# An antibody Fv against a halobacterial DUF7508 protein

The target is a DUF7508 domain-containing protein from Halobacteria: MPLQKPWRDLDRSAVASAPDRPGVYELGDGSGTVLAVDHGVLRDELKTALAYGDGDRVRWTEAHTLEQARELAADHRERLE

The starting binder is an antibody Fv: VH: QVQLVESGGGVVQPGRSLRLSCAASGFTFSKDDMHWVRQAPGKGLEWVAVIYGSGRITYSVDSVKGRFTISRDNSKNTLFLQMNSLRAEDTAVYYCAKYSYGNEGVNGMDVWGQGTTVTVSS VL: QSVLTQPPSVSAAPGQKVTISCSGSSSNTGDDFVSWYQQLPGTAPKLLIYDDNKRSSGIPDRFSGSKSGTSTTLGITGLQTGDEADYYCGTGENFDTDMVFGGGTKLTVL

Here is the predicted structure of the unmutated complex.
Amino acid sequence: MPLQKPWRDLDRSAVASAPDRPGVYELGDGSGTVLAVDHGVLRDELKTALAYGDGDRVRWTEAHTLEQARELAADHRERLE
Amino acid sequence: QVQLVESGGGVVQPGRSLRLSCAASGFTFSKDDMHWVRQAPGKGLEWVAVIYGSGRITYSVDSVKGRFTISRDNSKNTLFLQMNSLRAEDTAVYYCAKYSYGNEGVNGMDVWGQGTTVTVSS
Amino acid sequence: QSVLTQPPSVSAAPGQKVTISCSGSSSNTGDDFVSWYQQLPGTAPKLLIYDDNKRSSGIPDRFSGSKSGTSTTLGITGLQTGDEADYYCGTGENFDTDMVFGGGTKLTVL
Repeated sequence: MPLQKPWRDLDRSAVASAPDRPGVYELGDGSGTVLAVDHGVLRDELKTALAYGDGDRVRWTEAHTLEQARELAADHRERLE
Repeated sequence: QVQLVESGGGVVQPGRSLRLSCAASGFTFSKDDMHWVRQAPGKGLEWVAVIYGSGRITYSVDSVKGRFTISRDNSKNTLFLQMNSLRAEDTAVYYCAKYSYGNEGVNGMDVWGQGTTVTVSS
Repeated sequence: QSVLTQPPSVSAAPGQKVTISCSGSSSNTGDDFVSWYQQLPGTAPKLLIYDDNKRSSGIPDRFSGSKSGTSTTLGITGLQTGDEADYYCGTGENFDTDMVFGGGTKLTVL
């Protein structure tokens, strides 16, 4: 944590760009503060995040497996505390 | 203030082992990821391995997988690289580096040790 | 597995400007942040620039970074003889690929 990538707006374009692959994503506010870190199949997770409106910005990275993504996300969340 | 000091380098024959250490001070060691980066004589930098702050997650370059193991002891502020089955191509200066990231950190290898030299020859 | 390509050398006179390119692709997205490191002769590397364009603490503003597509550039203005060094670009931690460094660029100040 945090991902070494530019933020992008959490919108339909971001969802369309997200791969149908396991990964870790971060949700941020308008100032770029990380609000949440989680894992899953990235496109599905971003669809859910957009629908519930829990952030302004998003960024993500792929992982090889859901298990790896889960471990990485857990590690990133621990760093936020 | 913030300081990293490598030790454990030396001259060894191919097939032997070495254990490198990196002593850290001046920062909260357990919050930062630690890297080993090597540089063969007259060559560029090559990333070798990373261990995350908790010690649970590691990655390494393919050429050393199965031979090198990165580890850390957060209670002693020490990073390690166990190097087994050493080959001539492992000859290099080995640097440890602290990687900061996040809202309060610099997202990069912001502190480096001065290196320890490993020479693998007959 | 990313490959970062740098010119092997660049040169310019004291007081001039030089740029060093770093081009390549990430194995995942291609928009990953790039860092720049300076290695003075006989010393360990030193972080200059992170997140493509942010200066590390204590780095003078004559060092700058920029990015366009998959190409990242280090700019150095007001060249000094003390700037003679090897310069490396490198990727950041994103756990989807190994970190890599570019092959390095030797800067000569003539």

The site of interest spans the target's N-terminal stretch (M1 to P6), strand and loop residues such as E26, T33, V34, R59 and T61 to H64, and a helical face running from E71 to L80.

Binder residues carry HC for the heavy chain or LC for the light chain, and all others belong to the target. Numbering is sequential along each chain rather than by an antibody scheme. All structures and effects on binding here are computed, not measured in a laboratory. Each round makes one or two replacements in the baseline, the best design so far. At first this is the starting design, whose position on the target is uncertain.

## Aromatic and polar side chains in the binding loops

Round 1 pairs HC Y59H in CDR-H2 with LC F95L in CDR-L3. How does this variant stack up against the baseline?

It falls behind in predicted binding, and both replacements are dropped. Each trades a large aromatic side chain for a smaller one. Neither design docks reliably, so contacts cannot explain the result, and the two effects cannot be separated.

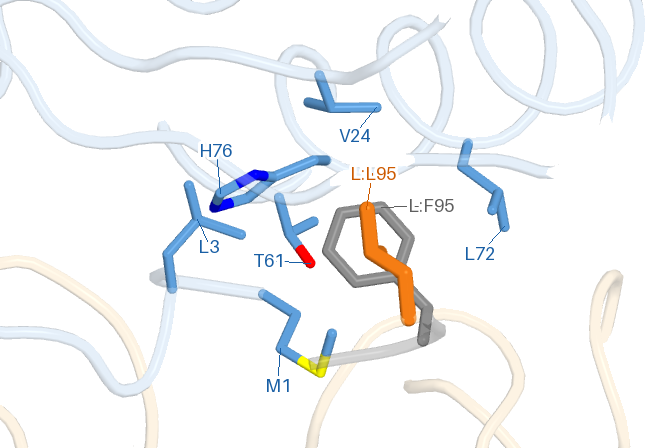
LC F95L is shown with the old side chain in gray, the new one in orange, and target M1, L3, V24, T61, L72 and H76 in blue. Here and below, any dashes link polar atoms that lie close in one sampled model; only those that persist from model to model count as bonds in the text.

Does HC Y101L, the CDR-H3 replacement of round 2, favour binding or disfavour it?

It is predicted to disfavour binding, so tyrosine stays. Leucine is hydrophobic but has neither the ring nor the hydroxyl. Either might matter, though there is no dependable model of the complex to show how.

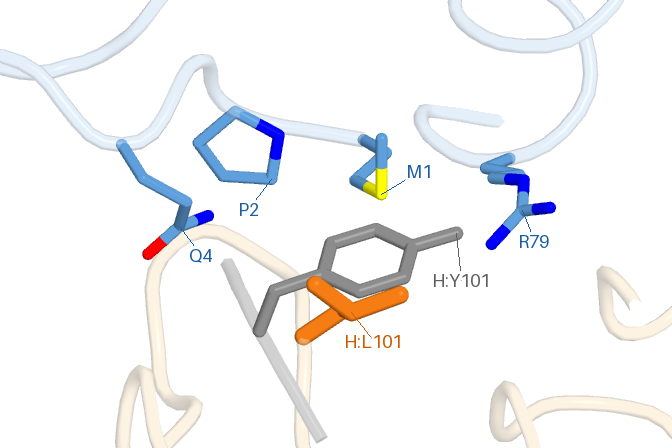
HC Y101L is shown with target M1, P2, Q4 and R79.

In round 3, LC F33N in CDR-L1 would impair recognition of the target. True?

True, recognition is expected to suffer, and the baseline stands. A small polar amide takes the place of a broad nonpolar ring. Lost packing surface is a possible cause, but the binder's placement remains unresolved.

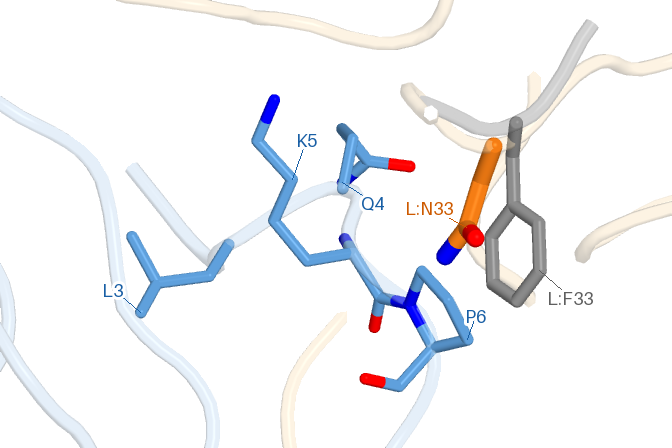
LC F33N is shown with target L3, Q4, K5 and P6.

Round 4 combines LC N94D and LC D96N in CDR-L3. Is the variant affinity-enhancing, affinity-reducing or neutral?

It is computed to be affinity-reducing and is set aside. The pair moves a negative charge two positions along the loop with little change in size. With neither design settled on the target, the reason is unknown.

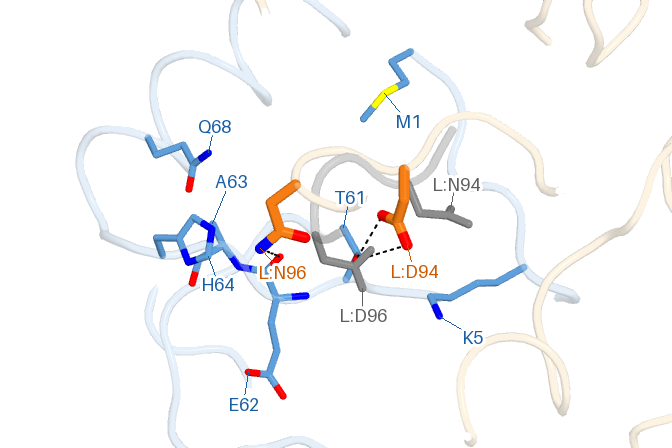
LC N94D and LC D96N are shown with target M1, K5, T61 to H64, and Q68.

How does LC F33E, in round 5, compare with the baseline?

It trails in predicted binding, so phenylalanine remains. Again there are no trustworthy contacts to read. Both an amide and an acid fare worse at this CDR-L1 position, which suggests a preference for a nonpolar or aromatic side chain.

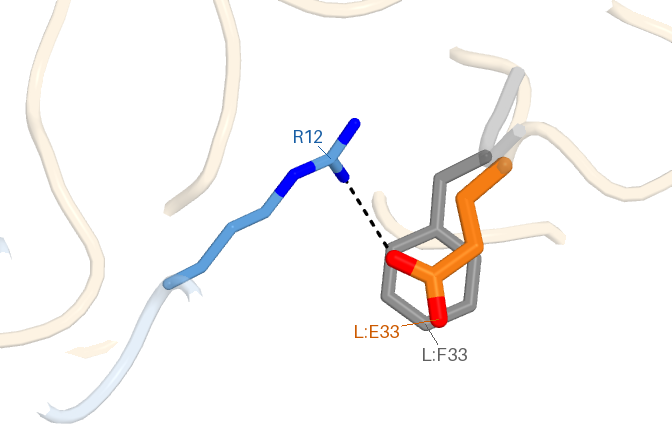
LC F33E is shown with target R12, with the old binder laid onto the new pose.

## CDR-H2 and the light-chain loops

Round 6 makes HC Y52L in CDR-H2 and LC D31E in CDR-L1. Does the pair favour binding or disfavour it?

It favours binding in the prediction, and both replacements enter the baseline. The binder now takes a definite position, with HC L52 against D75 on the target helix and LC E31 just grazing Q4, K5 and P6. Leucine may fit beside the helix more easily than tyrosine, while glutamate extends the same charge farther than aspartate. Neither is tested alone, so neither can take the credit.

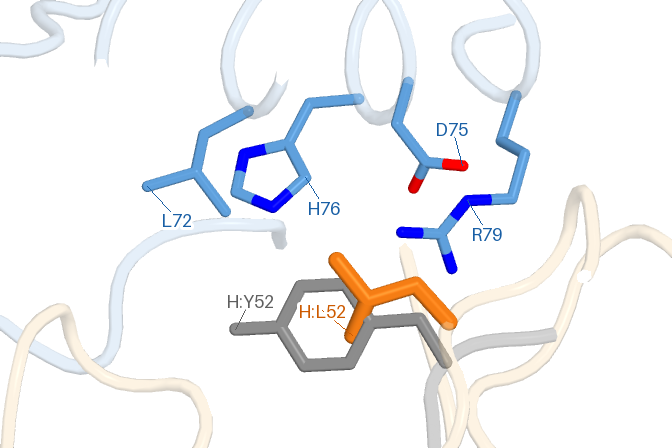
HC Y52L is shown with target L72, D75, H76 and R79.

In round 7, LC D98P in CDR-L3 would impair recognition. True?

Not true; predicted recognition improves greatly, and proline is carried forward. LC D98 has no consistent partner on the target, whereas LC P98 rests against M1 and hydrogen-bonds to Q4 through its backbone. LC D96 gives up its own backbone bond to Q4. LC F95 shifts from H64 and Q68 to M1 and L3, and HC I57 gains contact with D75.

Proline restricts the backbone and offers a nonpolar ring. It plausibly shapes the loop for the target's N-terminus and suits the methionine side chain better than a carboxylate does.

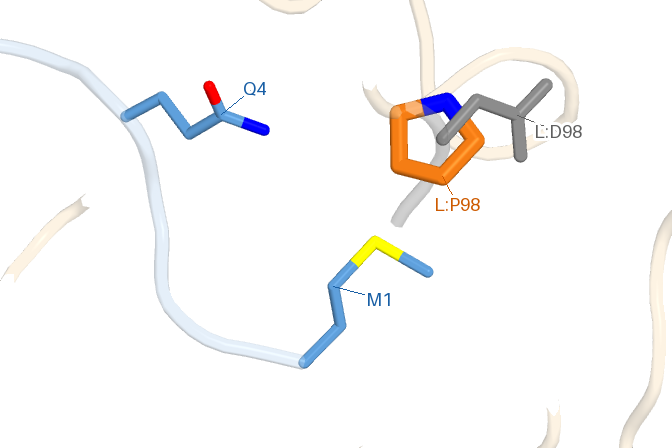
LC D98P is shown with target M1 and Q4.

Is HC Y59K, in round 8, affinity-enhancing, affinity-reducing or neutral?

It is predicted to be strongly affinity-reducing and is discarded. In the baseline, this CDR-H2 tyrosine lies against M1 and hydrogen-bonds to Q68. With lysine, the binder can no longer be placed reliably. A flexible, charged chain is probably a poor substitute for a broad ring beside methionine.

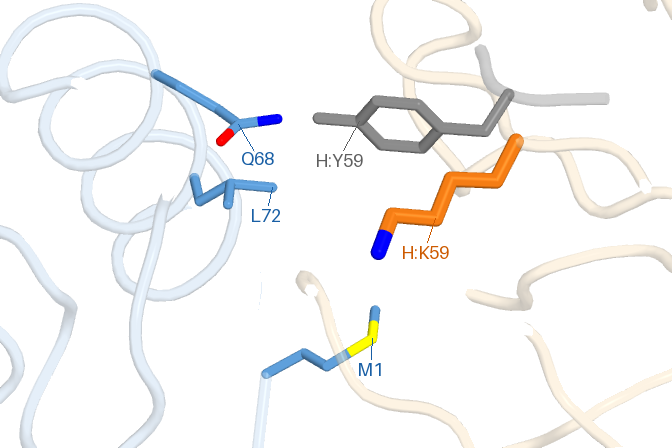
HC Y59K is shown with target M1, Q68 and L72.

Round 9 joins HC I57T in CDR-H2 with LC F95K in CDR-L3. Where does the variant stand against the baseline?

It stands behind in modelled binding, and neither replacement is kept. HC I57 lies across E71, L72 and D75, while threonine offers only a hydrogen bond to D75. LC F95 nestles among M1, L3, V24, T61, E62, A63 and L72, while lysine meets just E62 and H64.

HC Y59 and LC D96 also lose their hydrogen bonds to Q68. In exchange, HC K31 bonds to the E81 backbone, and HC D33 and HC V50 reach M1. Reduced nonpolar packing is a likely cost, though either replacement could be responsible.

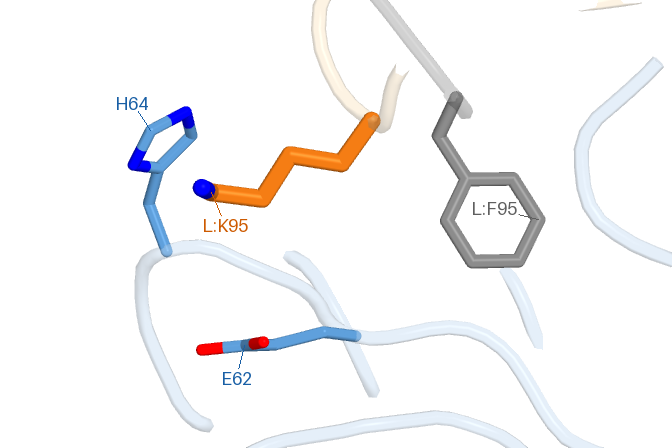
LC F95K is shown with target E62 and H64, with the old binder laid onto the new pose.

## Around target Q4 and K5

Does LC D32Y, the CDR-L1 replacement of round 10, favour binding or disfavour it?

It is computed to favour binding and joins the baseline. Aspartate forms a salt bridge with K5, whereas tyrosine lies along both Q4 and K5. A ring covering these long side chains may be worth more than a charge pair competing with water.

The change also spreads. HC D33 gains a hydrogen bond to the M1 backbone, HC H35 meets M1, and the HC S54 backbone bonds to D75. Hydrogen bonds from HC Y59 to Q68 and HC Y99 to Q4 disappear, as does the contact of LC F95 with M1.

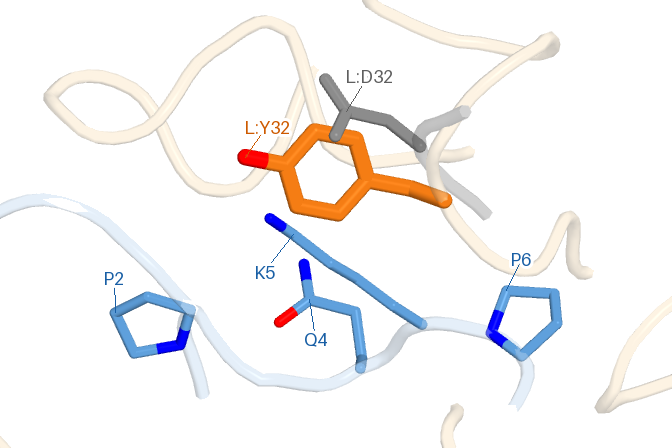
LC D32Y is shown with target P2, Q4, K5 and P6.

In round 11, HC G53N in CDR-H2 together with LC Y32F would impair recognition. True?

True, the prediction is for poorer recognition, and the baseline is unchanged. Phenylalanine preserves the packing against Q4 and K5. HC G53 only brushes D75 and R79, while asparagine hydrogen-bonds to R79 and the D75 backbone. However, backbone-mediated bonds are lost between HC K31 and R79, HC D33 and M1, and HC S54 and D75. Adding a side chain at the glycine may disturb its neighbours, but a role for the missing tyrosine hydroxyl cannot be excluded.

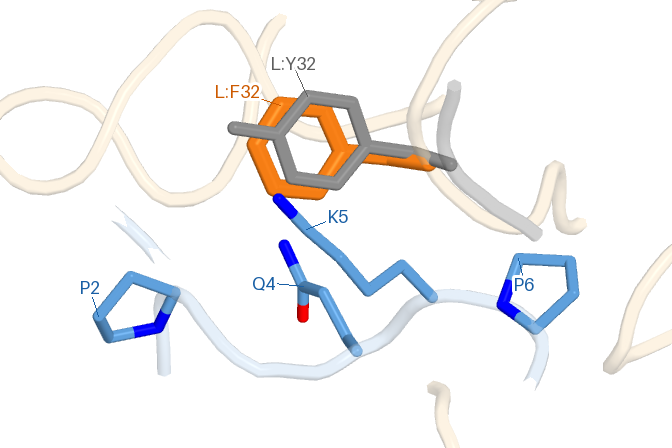
LC Y32F is shown with target P2, Q4, K5 and P6.

Should LC Y32Q, in round 12, be classed as affinity-enhancing, affinity-reducing or neutral?

It is affinity-reducing by a large predicted margin, so tyrosine stays. Glutamine keeps the contact with K5 but not with Q4. HC H35 leaves M1, HC Y59 leaves P2, and HC D33 loses its bond to the M1 backbone and sits near the like-charged D75. HC Y99 does regain its hydrogen bond to Q4. The rigid ring at LC position 32 appears to help seat the whole N-terminal stretch.

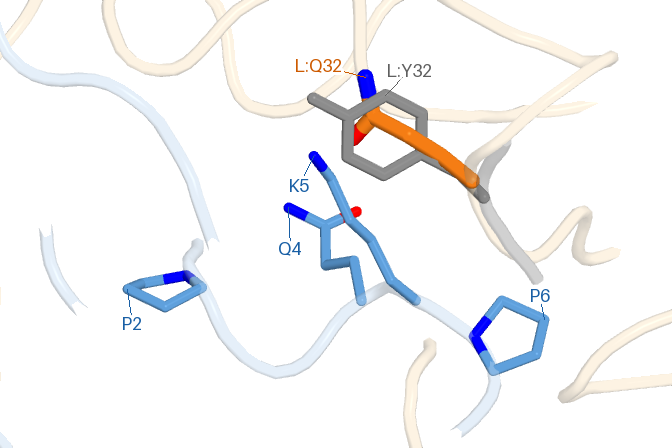
LC Y32Q is shown with target P2, Q4, K5 and P6.

## CDR-H3 and the surrounding loops

Round 13 brings HC N107E in CDR-H3 and LC T29I in CDR-L1. How does the variant measure up to the baseline?

It moves ahead in predicted binding, and both replacements are kept. HC N107 sits against Q4, whereas glutamate forms a salt bridge with target R59, a pairing suited to its length and negative charge. LC position 29 makes no lasting target contact before or after. The salt bridge is the visible change, but an indirect contribution from isoleucine remains possible.

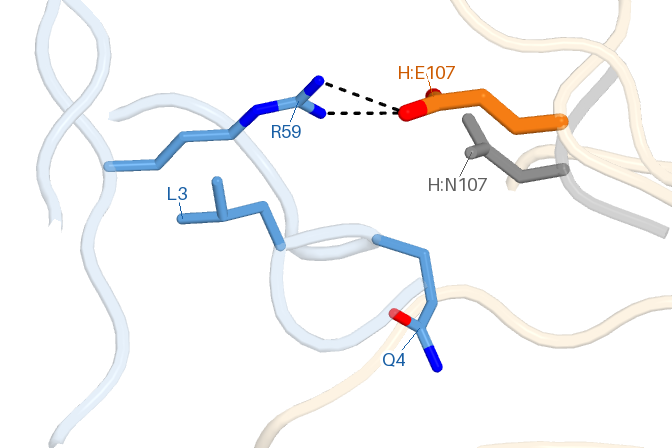
HC N107E is shown with target L3, Q4 and R59.

Do HC N103S in CDR-H3 and LC F33V in CDR-L1, combined in round 14, favour binding or disfavour it?

They strongly disfavour modelled binding and are dropped. HC N103 presses against T33 and V34 and hydrogen-bonds to the V34 backbone, while the shorter serine scarcely reaches G32, T33 and V34. LC V33 retains phenylalanine's backbone-to-backbone bond with Q4 and its contacts with Q4, K5 and P6, though it is a smaller side chain.

Elsewhere, HC K31 loses its bond to R79, HC I57 parts from D75, HC Y101 parts from L80, and HC D33 approaches the acidic D75. Either reduction in size could set off these shifts.

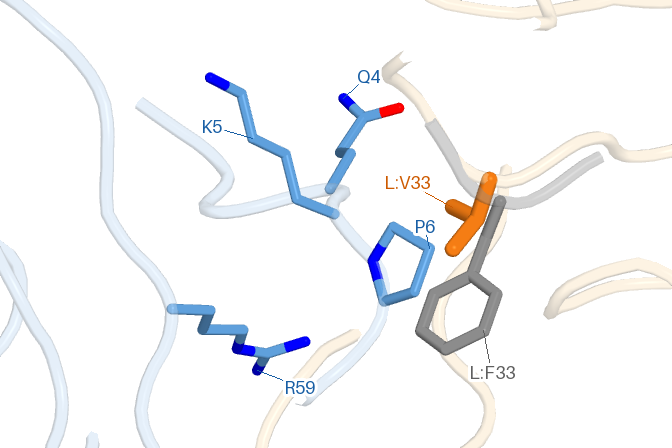
LC F33V is shown with target Q4, K5, P6 and R59.

In round 15, HC I57K in CDR-H2 would impair recognition. True?

True, predicted recognition falls sharply, and isoleucine is retained. Lysine contacts E71 and forms a salt bridge with it, but gives up isoleucine's packing against L72 and D75. HC S54 also loses its packing and backbone bond to D75, while HC Y101 picks up P2 and LC F95 picks up Q68. In keeping with round 9, this patch of helix seems to prefer nonpolar coverage despite its acidic residues.

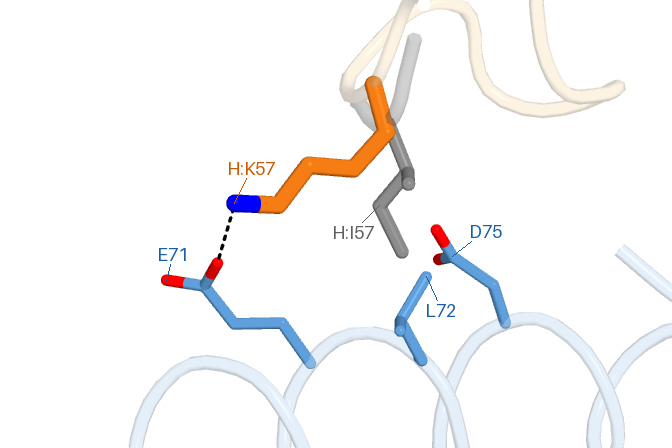
HC I57K is shown with target E71, L72 and D75.

Is HC Y99N, the CDR-H3 replacement of round 16, affinity-enhancing, affinity-reducing or neutral?

It is about neutral in the prediction, so the baseline keeps tyrosine. The ring lies against M1 and Q4, which asparagine only skims. The contacts do not explain why this costs so little.

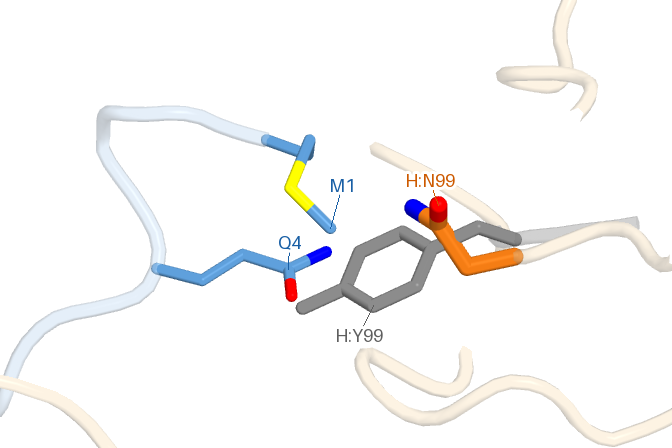
HC Y99N is shown with target M1 and Q4.

## The whole interface

The best design overall comes from round 13 and ranks far above the start in predicted binding. It carries HC Y52L, HC N107E, LC T29I, LC D31E, LC D32Y and LC D98P, and its interface is modelled with confidence.

Its sequence is: VH: QVQLVESGGGVVQPGRSLRLSCAASGFTFSKDDMHWVRQAPGKGLEWVAVILGSGRITYSVDSVKGRFTISRDNSKNTLFLQMNSLRAEDTAVYYCAKYSYGNEGVEGMDVWGQGTTVTVSS VL: QSVLTQPPSVSAAPGQKVTISCSGSSSNIGEYFVSWYQQLPGTAPKLLIYDDNKRSSGIPDRFSGSKSGTSTTLGITGLQTGDEADYYCGTGENFDTPMVFGGGTKLTVL

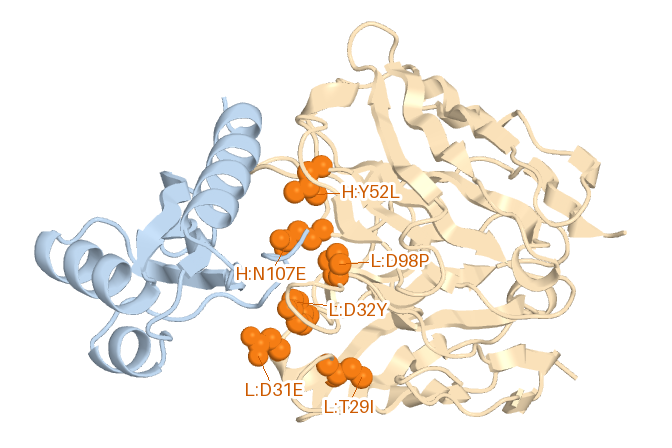
The final complex is shown with the target in pale blue, the binder in pale orange, and side chains that differ from the start as orange spheres.

At the target's N-terminus, the predictions favour rings, most clearly LC P98 against M1 and LC Y32 against K5. LC F33 covers Q4 to P6, HC Y59 meets P2, and HC H35 and LC M99 flank M1. Nearby, LC F95 lies on E62 to H64. HC Y99 appears more tolerant of change.

Along the helix, they favour aliphatic side chains at HC L52 and HC I57, with HC S54 hydrogen-bonding to D75. The aromatic HC Y101 spans E26, H76, R79 and L80. Polar partners complete the modelled interface: HC N103 bonds to the V34 backbone, and salt bridges join HC E107 to R59, HC D33 to R79, HC R56 to E78 and LC E31 to K5. Support for HC L52, HC N103, HC E107, LC E31 and LC F95 comes only from paired replacements.

The predictions argue against lysine at HC 57 or HC 59, leucine at HC 101, and polar, non-aromatic residues at LC 32 or LC 33. At both LC 32 and HC 57, they favour broad packing over a salt bridge, even with a charged target residue within reach.